The starting design is a 125-residue nanobody directed at a HAD family hydrolase from a Polyangiaceae bacterium.

Target sequence: MAKLLLVLDLDETLVHAREDALLGAPDWSIARYHVYKRPHVDWFLETVLARYEVAIWTAAGRTYAEAVVDRLLGAAASKLAFLWCAERCTQRFDHETRNRDTVKKLLKVRRRGYDLARVVAVDDTASKYQLSYGNLVVVPPFEGDRLDQELSRLARYLAYLDGFRDVRPVEKRGWRSRAAGDDF

Starting nanobody: QVQLQESGGGLVQPGGSLRLSCAASGFTSGFSSMGWFRQAPGKEREFVAASTRSGILTNYADSVKGRFTISTDNAKNTVYLQMNSLNSGDTAVYYCAAQEEGVIGWRRARFYDYWGQGTQVTVSS

In silico complex, binder last:
Amino acid sequence: MAKLLLVLDLDETLVHAREDALLGAPDWSIARYHVYKRPHVDWFLETVLARYEVAIWTAAGRTYAEAVVDRLLGAAASKLAFLWCAERCTQRFDHETRNRDTVKKLLKVRRRGYDLARVVAVDDTASKYQLSYGNLVVVPPFEGDRLDQELSRLARYLAYLDGFRDVRPVEKRGWRSRAAGDDF
Amino acid sequence: QVQLQESGGGLVQPGGSLRLSCAASGFTSGFSSMGWFRQAPGKEREFVAASTRSGILTNYADSVKGRFTISTDNAKNTVYLQMNSLNSGDTAVYYCAAQEEGVIGWRRARFYDYWGQGTQVTVSS
Repeated sequence: MAKLLLVLDLDETLVHAREDALLGAPDWSIARYHVYKRPHVDWFLETVLARYEVAIWTAAGRTYAEAVVDRLLGAAASKLAFLWCAERCTQRFDHETRNRDTVKKLLKVRRRGYDLARVVAVDDTASKYQLSYGNLVVVPPFEGDRLDQELSRLARYLAYLDGFRDVRPVEKRGWRSRAAGDDF
Repeated sequence: QVQLQESGGGLVQPGGSLRLSCAASGFTSGFSSMGWFRQAPGKEREFVAASTRSGILTNYADSVKGRFTISTDNAKNTVYLQMNSLNSGDTAVYYCAAQEEGVIGWRRARFYDYWGQGTQVTVSS
């Protein structure tokens, strides 16, 4: 079985960045942004990098994304399979909603030699993966709650998904309730 | 048409230093990252170092950490590799490589879109 590839979003998934600071001190300031780490993110990243291939794909601009990744991972950034930013995303016009959606097309990941049966995307915004919902684990957006436990739940769920030859047919809706309980 | 031109190779004594340059041209918006690979006779091409265009993220092979420093001059679209404390194991042809979009698989040659012709570095024993 191919090693699982995790494709992690950045903003509202691993960190939260904003121009106006929350009441608590930010973990970093990067240009005009105050950046807050999701609880357990350091442990989460260490855990997943030890077990899986890990990549980051963000709709954010490159300079900001590089700075955040440097602060989050430091030397461990060298272990990432890739860091993709806004320029790798695709804009799609949705004629039904008359909105532009930013889409992360997993075909681009397949073209780099990855087996999509063994790719898990993690994102707070489901429409980013509207062409590949079977690969997607949707996390609640992180917006600064210091009591957030979602990354520890996610780590357990990812270990469950790692047991499947193909992750795409596995029902992922409701994963948070199962990860909080005893059964997957 | 994208072109990468290496320079700065040559013959050096053990313990010596060299500075390699790679000038990039033909990019519409520039490159996202550049790296250096090397290949010794009879060996596979191996990763040496890489940097994003901004210089914020850098990556080094374990065999060169502390001895080699990668840097960028974005005004000239040029990346440099400062090589100090050279030893015979550093003898190789050094190749510059560039990724047009995204920072991907820094250590993996297959993710680089463009390659230079190579420059020879020889450390005399």

Residues are numbered sequentially along each chain, not by an antibody scheme. All structures and changes in binding described here are predictions, not measurements.

CDR2 lies against a target helix: its Thr52 and Ser54 hydrogen-bond to Glu66, while its Ile56 and Leu57 pack around Glu66 and Asp70. Ser32 of CDR1 touches the target's Arg62. CDR3 runs along the target's Ala81 to Trp84, making backbone hydrogen bonds, and forms salt bridges with the target's Glu53 and Arg88. Each variant is compared with the reference, the best design up to that point.

## Variant 1: positions 103 and 111

CDR3 receives tyrosine in place of Val103 and leucine in place of Phe111. The valine makes a backbone hydrogen bond with the target's Leu83, and the phenylalanine packs against the target's Arg112.

The variant is predicted to bind better and becomes the reference. Tyr103 packs against Arg112 and hydrogen-bonds to it, Leu111 has no lasting contact, and the binder's Gly102 takes over the bond to Leu83. A ring with a hydroxyl plausibly suits arginine's flat, polar end, but the two replacements cannot be credited separately.

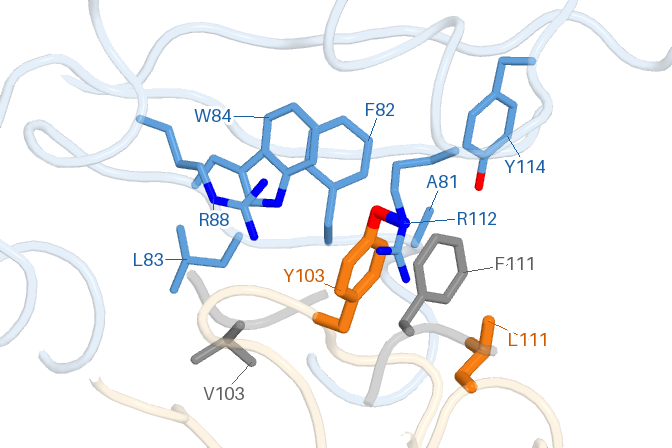
Tyrosine in place of Val103 and leucine in place of Phe111 near the target's Leu83, Trp84 and Arg112, with old side chains gray, new ones orange and target residues blue. Here and below, any dashes link polar atoms that lie close in one sampled model; the text goes by what most predictions agree on, which may be fewer bonds.

## Variant 2: positions 101 and 108

Aspartate goes in place of Glu101, which now only grazes the target's Trp84 and Arg88, and proline in place of Arg108, which forms a salt bridge with the target's Glu53.

The modelled interface improves, and both replacements are carried forward. Asp101 forms salt bridges with the target's Arg88 and Arg112, hydrogen-bonds to Trp84 and pairs backbones with Leu83. Pro108 makes no steady contact, but the binder's Arg107 picks up Glu53, while Tyr103 loses its hydrogen bond. The shorter acid appears to fit between the arginines, although proline may also help by stiffening the loop.

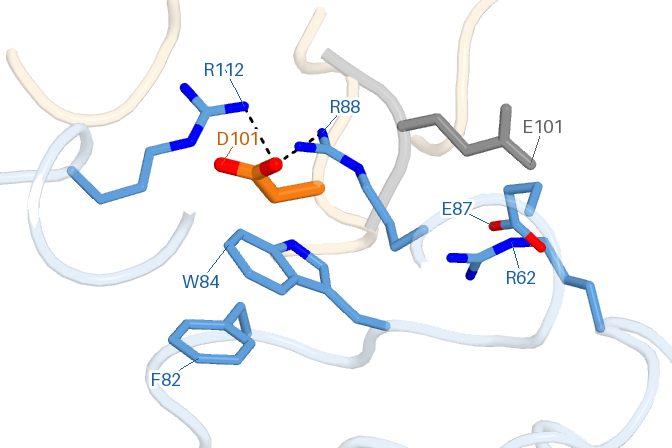
Aspartate in place of Glu101, with the target's Trp84, Arg88 and Arg112.

## Variant 3: position 104

Serine is tried in place of Ile104, a CDR3 residue resting against the target's Ser78.

This variant scores far below the reference. The pose shifts: Ser104 hydrogen-bonds to the target's Trp84 and Arg112, while Asp101 loses its hold on Leu83 and Trp84. Isoleucine's nonpolar bulk probably helps keep the loop in register.

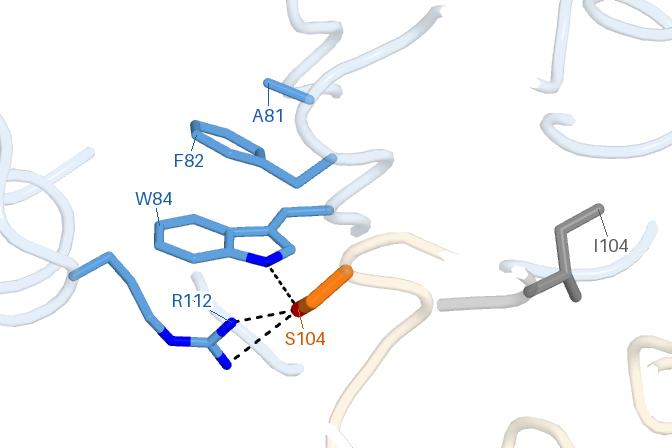
Serine in place of Ile104 near the target's Trp84 and Arg112, with the old binder laid onto the new pose.

## Variant 4: positions 57 and 102

This variant has threonine in place of Leu57 and leucine in place of Gly102. In CDR2, Leu57 packs against the target's Glu66, Val69 and Asp70; in CDR3, Gly102 just brushes the target's Arg62 and Leu83.

It ranks far worse, and the complex cannot be modelled reliably. Threonine may leave the helix poorly covered, or leucine may crowd a turn that needs glycine.

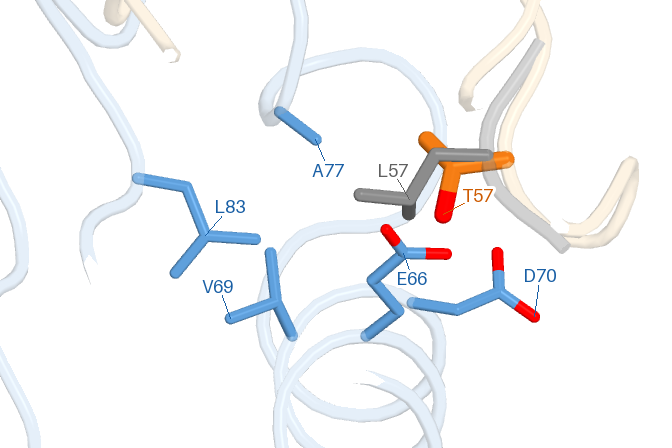
Threonine in place of Leu57, laid onto the earlier pose beside the target's Glu66, Val69 and Asp70.

## Variant 5: position 57

Valine in place of Leu57 alters the same helix contact on its own.

Predicted binding is again far worse, with no dependable pose. Valine is nonpolar too, but shorter and branched next to the backbone, so leucine's reach and shape seem to matter.

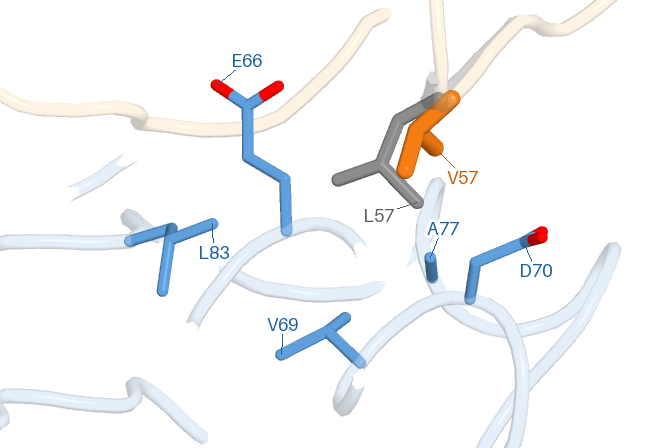
Valine in place of Leu57, laid onto the earlier pose beside the target's Glu66, Val69 and Asp70.

## Variant 6: position 107

Serine stands in place of Arg107, the CDR3 partner of the target's Glu53.

The variant ranks about level with the reference and is not adopted. The salt bridge disappears and Asp101 loses contacts, but Gly102 and Ile104 gain backbone bonds to the target's Leu83 and Ala81. The bridge seems dispensable, perhaps because the loop compensates.

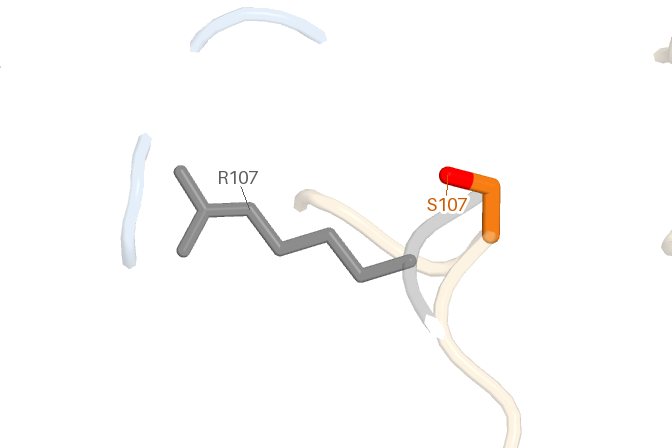
Serine in place of Arg107, with the old binder laid onto the new pose and no target residue close enough to draw.

## Variant 7: positions 59 and 107

Lysine in place of Asn59, a CDR2 residue touching the target's Ser78, accompanies valine in place of Arg107, the partner of Glu53.

The pair scores far below the reference and yields no trustworthy pose. Since serine is tolerated at 107, the lost bridge alone is an unlikely cause. Lysine's charge near the target's Lys79, or valine's branching, could be responsible.

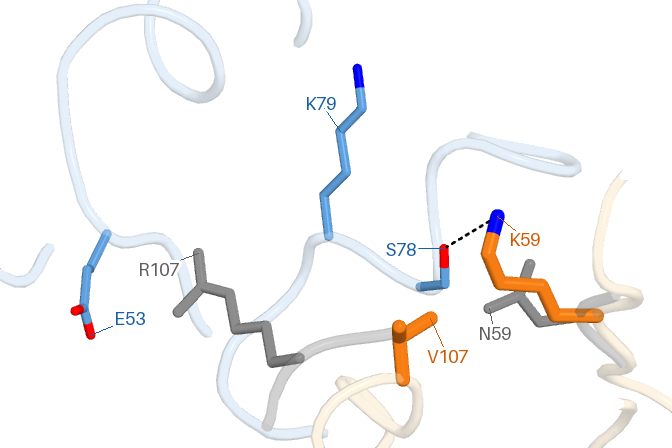
Lysine in place of Asn59 and valine in place of Arg107, with the target's Glu53, Ser78 and Lys79.

## Variant 8: positions 57 and 107

Histidine appears both in place of Leu57, on the target helix, and in place of Arg107, opposite the target's Glu53.

The ranking is far worse, and the binder's placement is uncertain. A polar ring probably substitutes poorly for leucine against the target's Val69, though the second histidine may contribute.

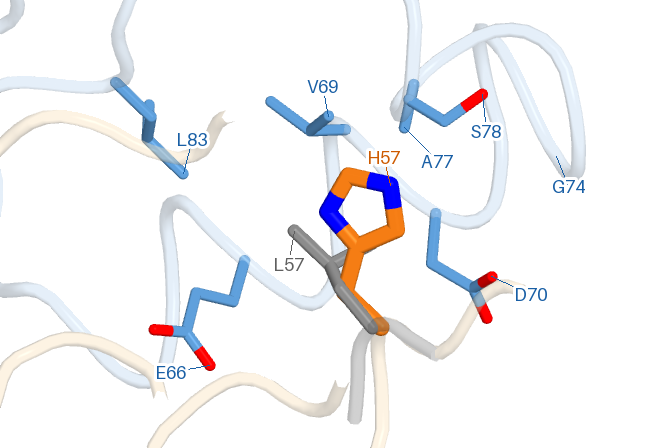
Histidine in place of Leu57, laid onto the earlier pose near the target's Glu66, Val69 and Asp70.

## Variant 9: position 103

Isoleucine goes in place of Tyr103, which in the reference packs against the target's Ala81.

The modelled interface deteriorates. In a shifted pose, Ile103 packs against the target's Leu83 and bonds to its backbone, while Asp101 loses Leu83 and Trp84. Tyrosine may favor the loop alignment that seats the aspartate.

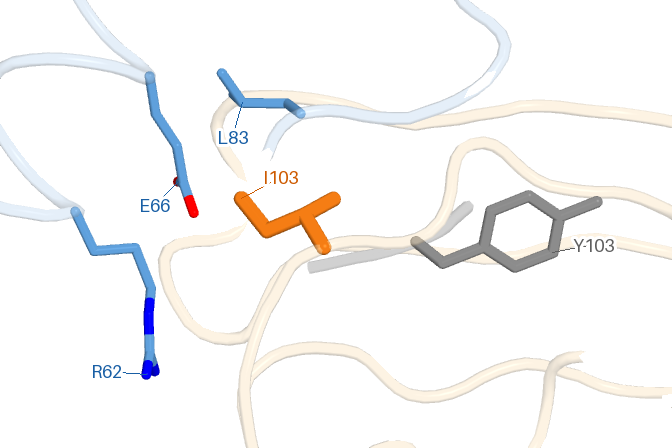
Isoleucine in place of Tyr103 near the target's Arg62, Glu66 and Leu83, with the old binder laid onto the new pose.

## Variant 10: position 104

Phenylalanine in place of Ile104 enlarges the side chain that meets the target's Ser78.

The variant is predicted to bind far worse and finds no convincing pose. Nonpolar character is apparently not enough; the rigid ring may not fit.

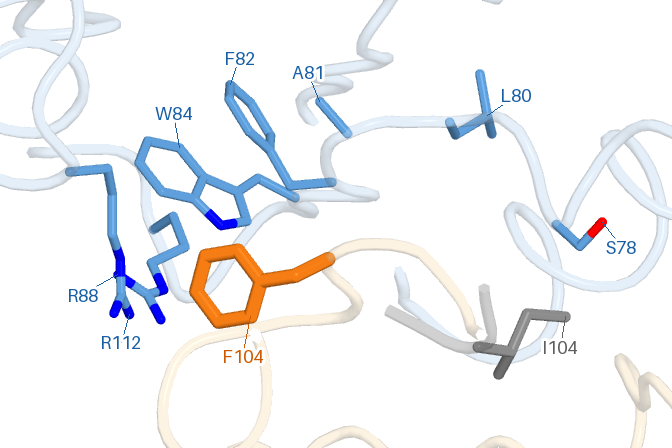
Phenylalanine in place of Ile104, laid onto the earlier pose near the target's Ser78, Ala81 and Phe82.

## Variant 11: positions 101 and 103

Glutamate in place of Asp101 and valine in place of Tyr103 restore two starting residues. The aspartate engages the target's Leu83, Trp84, Arg88 and Arg112, and the tyrosine touches its Ala81.

The result ranks far worse. The pose moves, leaving Glu101 near the target's like-charged Glu87 and Val103 against Trp84 and Arg88. Repulsion and the lost aspartate network are likely causes, though valine's share is unknown.

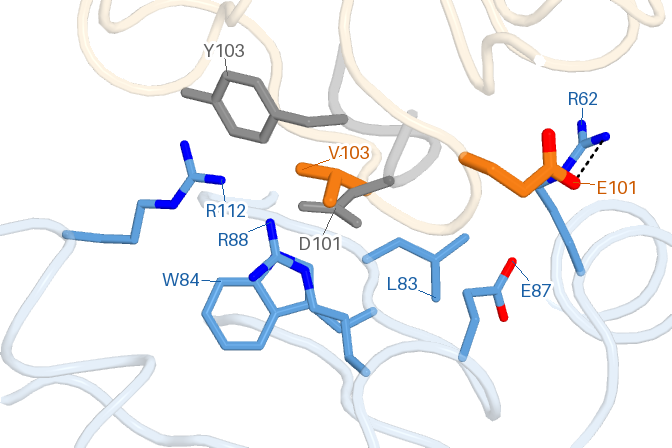
Glutamate in place of Asp101 and valine in place of Tyr103 near the target's Trp84, Glu87 and Arg88, with the old binder laid onto the new pose.

## Variant 12: position 104

Glutamine in place of Ile104 puts an amide where the binder touches the target's Ser78.

It scores far below the reference, without a credible pose. Like serine, glutamine probably cannot reproduce isoleucine's compact, nonpolar packing.

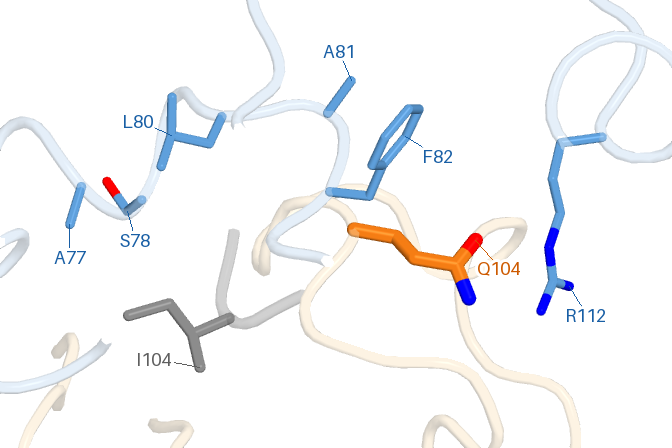
Glutamine in place of Ile104, laid onto the earlier pose near the target's Ser78, Leu80 and Ala81.

## Variant 13: positions 101 and 104

Leucine in place of Asp101 removes the acid between the target's Arg88 and Arg112, and methionine in place of Ile104 changes the contact with its Ser78.

Predicted binding is worse. The binder shifts, with Leu101 scarcely reaching the target's Trp84 and Arg88, and Met104 packing against its Leu80, Phe82 and Leu83. Flexible methionine may partly offset the lost salt bridges, but it is never tested alone.

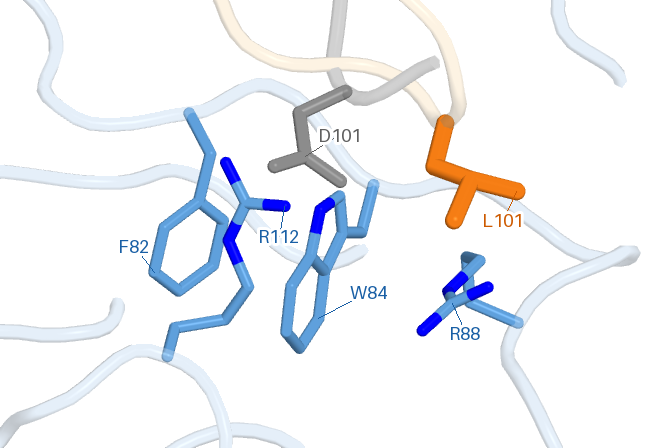
Leucine in place of Asp101, with the target's Phe82, Trp84, Arg88 and Arg112.

## Variant 14: position 109

Arginine goes in place of Ala109, a CDR3 residue with no steady target contact.

The variant scores far above the reference and succeeds it. Arg109 makes no steady contact either, although the neighboring Arg110 gains a hydrogen bond to the backbone of the target's Ala81. The contacts do not explain so large a gain; an effect on loop shape is possible.

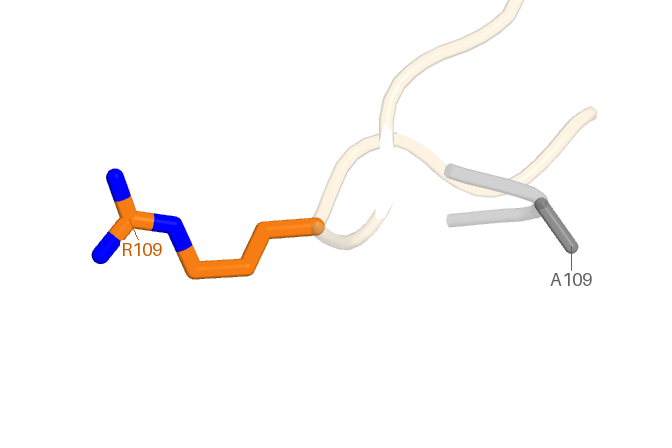
Arginine in place of Ala109, with the old binder laid onto the new pose and no target residue close enough to draw.

## Variant 15: position 101

Glutamate in place of Asp101 is now the sole replacement. The aspartate contacts the target's Phe82, Leu83, Trp84, Arg88 and Arg112.

The modelled interface deteriorates sharply. In a shifted pose, Glu101 keeps only the salt bridge to Arg88, and the binder's Glu100 and Arg110 lose their previous bonds. With charge unchanged, the extra methylene probably makes the acid too long for this network.

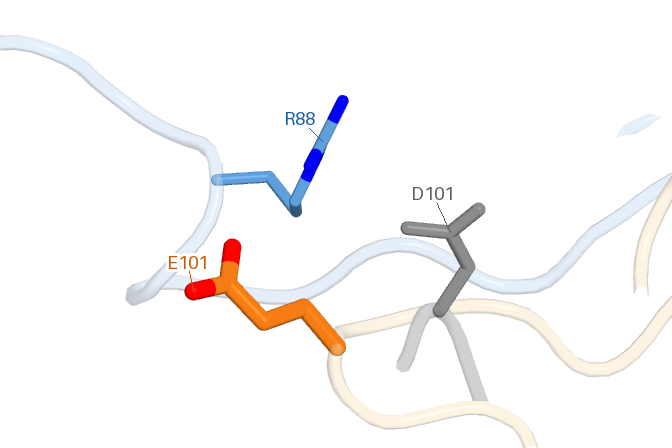
Glutamate in place of Asp101 beside the target's Arg88, with the old binder laid onto the new pose.

## What the target asks of a binder

The best design is variant 14, which carries Asp101, Tyr103, Pro108, Arg109 and Leu111. It has a confidently modelled interface and is predicted to bind far better than the start.

Final nanobody: QVQLQESGGGLVQPGGSLRLSCAASGFTSGFSSMGWFRQAPGKEREFVAASTRSGILTNYADSVKGRFTISTDNAKNTVYLQMNSLNSGDTAVYYCAAQEDGYIGWRPRRLYDYWGQGTQVTVSS

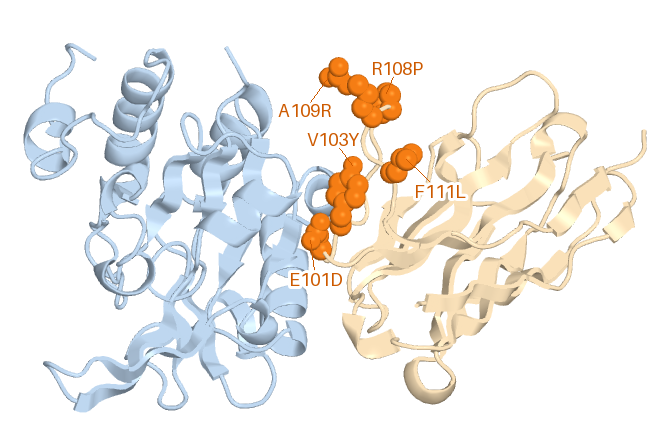
The whole final complex, with the target pale blue, the binder pale orange and side chains that differ from the start as orange spheres.

On the target helix, the predictions favor leucine at binder position 57, covering Glu66, Val69 and Asp70. The hydroxyls at binder positions 52 and 54 still bond to Glu66, but are never varied.

In CDR3, they favor aspartate at 101, pairing with the target's Leu83 backbone and reaching Trp84, Arg88 and Arg112, with the binder's Glu100 and Asp113 also bridging to Arg112. They prefer isoleucine at 104, tyrosine over isoleucine at 103, and arginine at 109, whose benefit seems indirect. The salt bridge to the target's Glu53 appears optional.

They disfavor shortening Leu57, lengthening Asp101, and polar or aromatic side chains at 104. New contacts deserve caution when they come with a shifted loop and loosen the network around Asp101.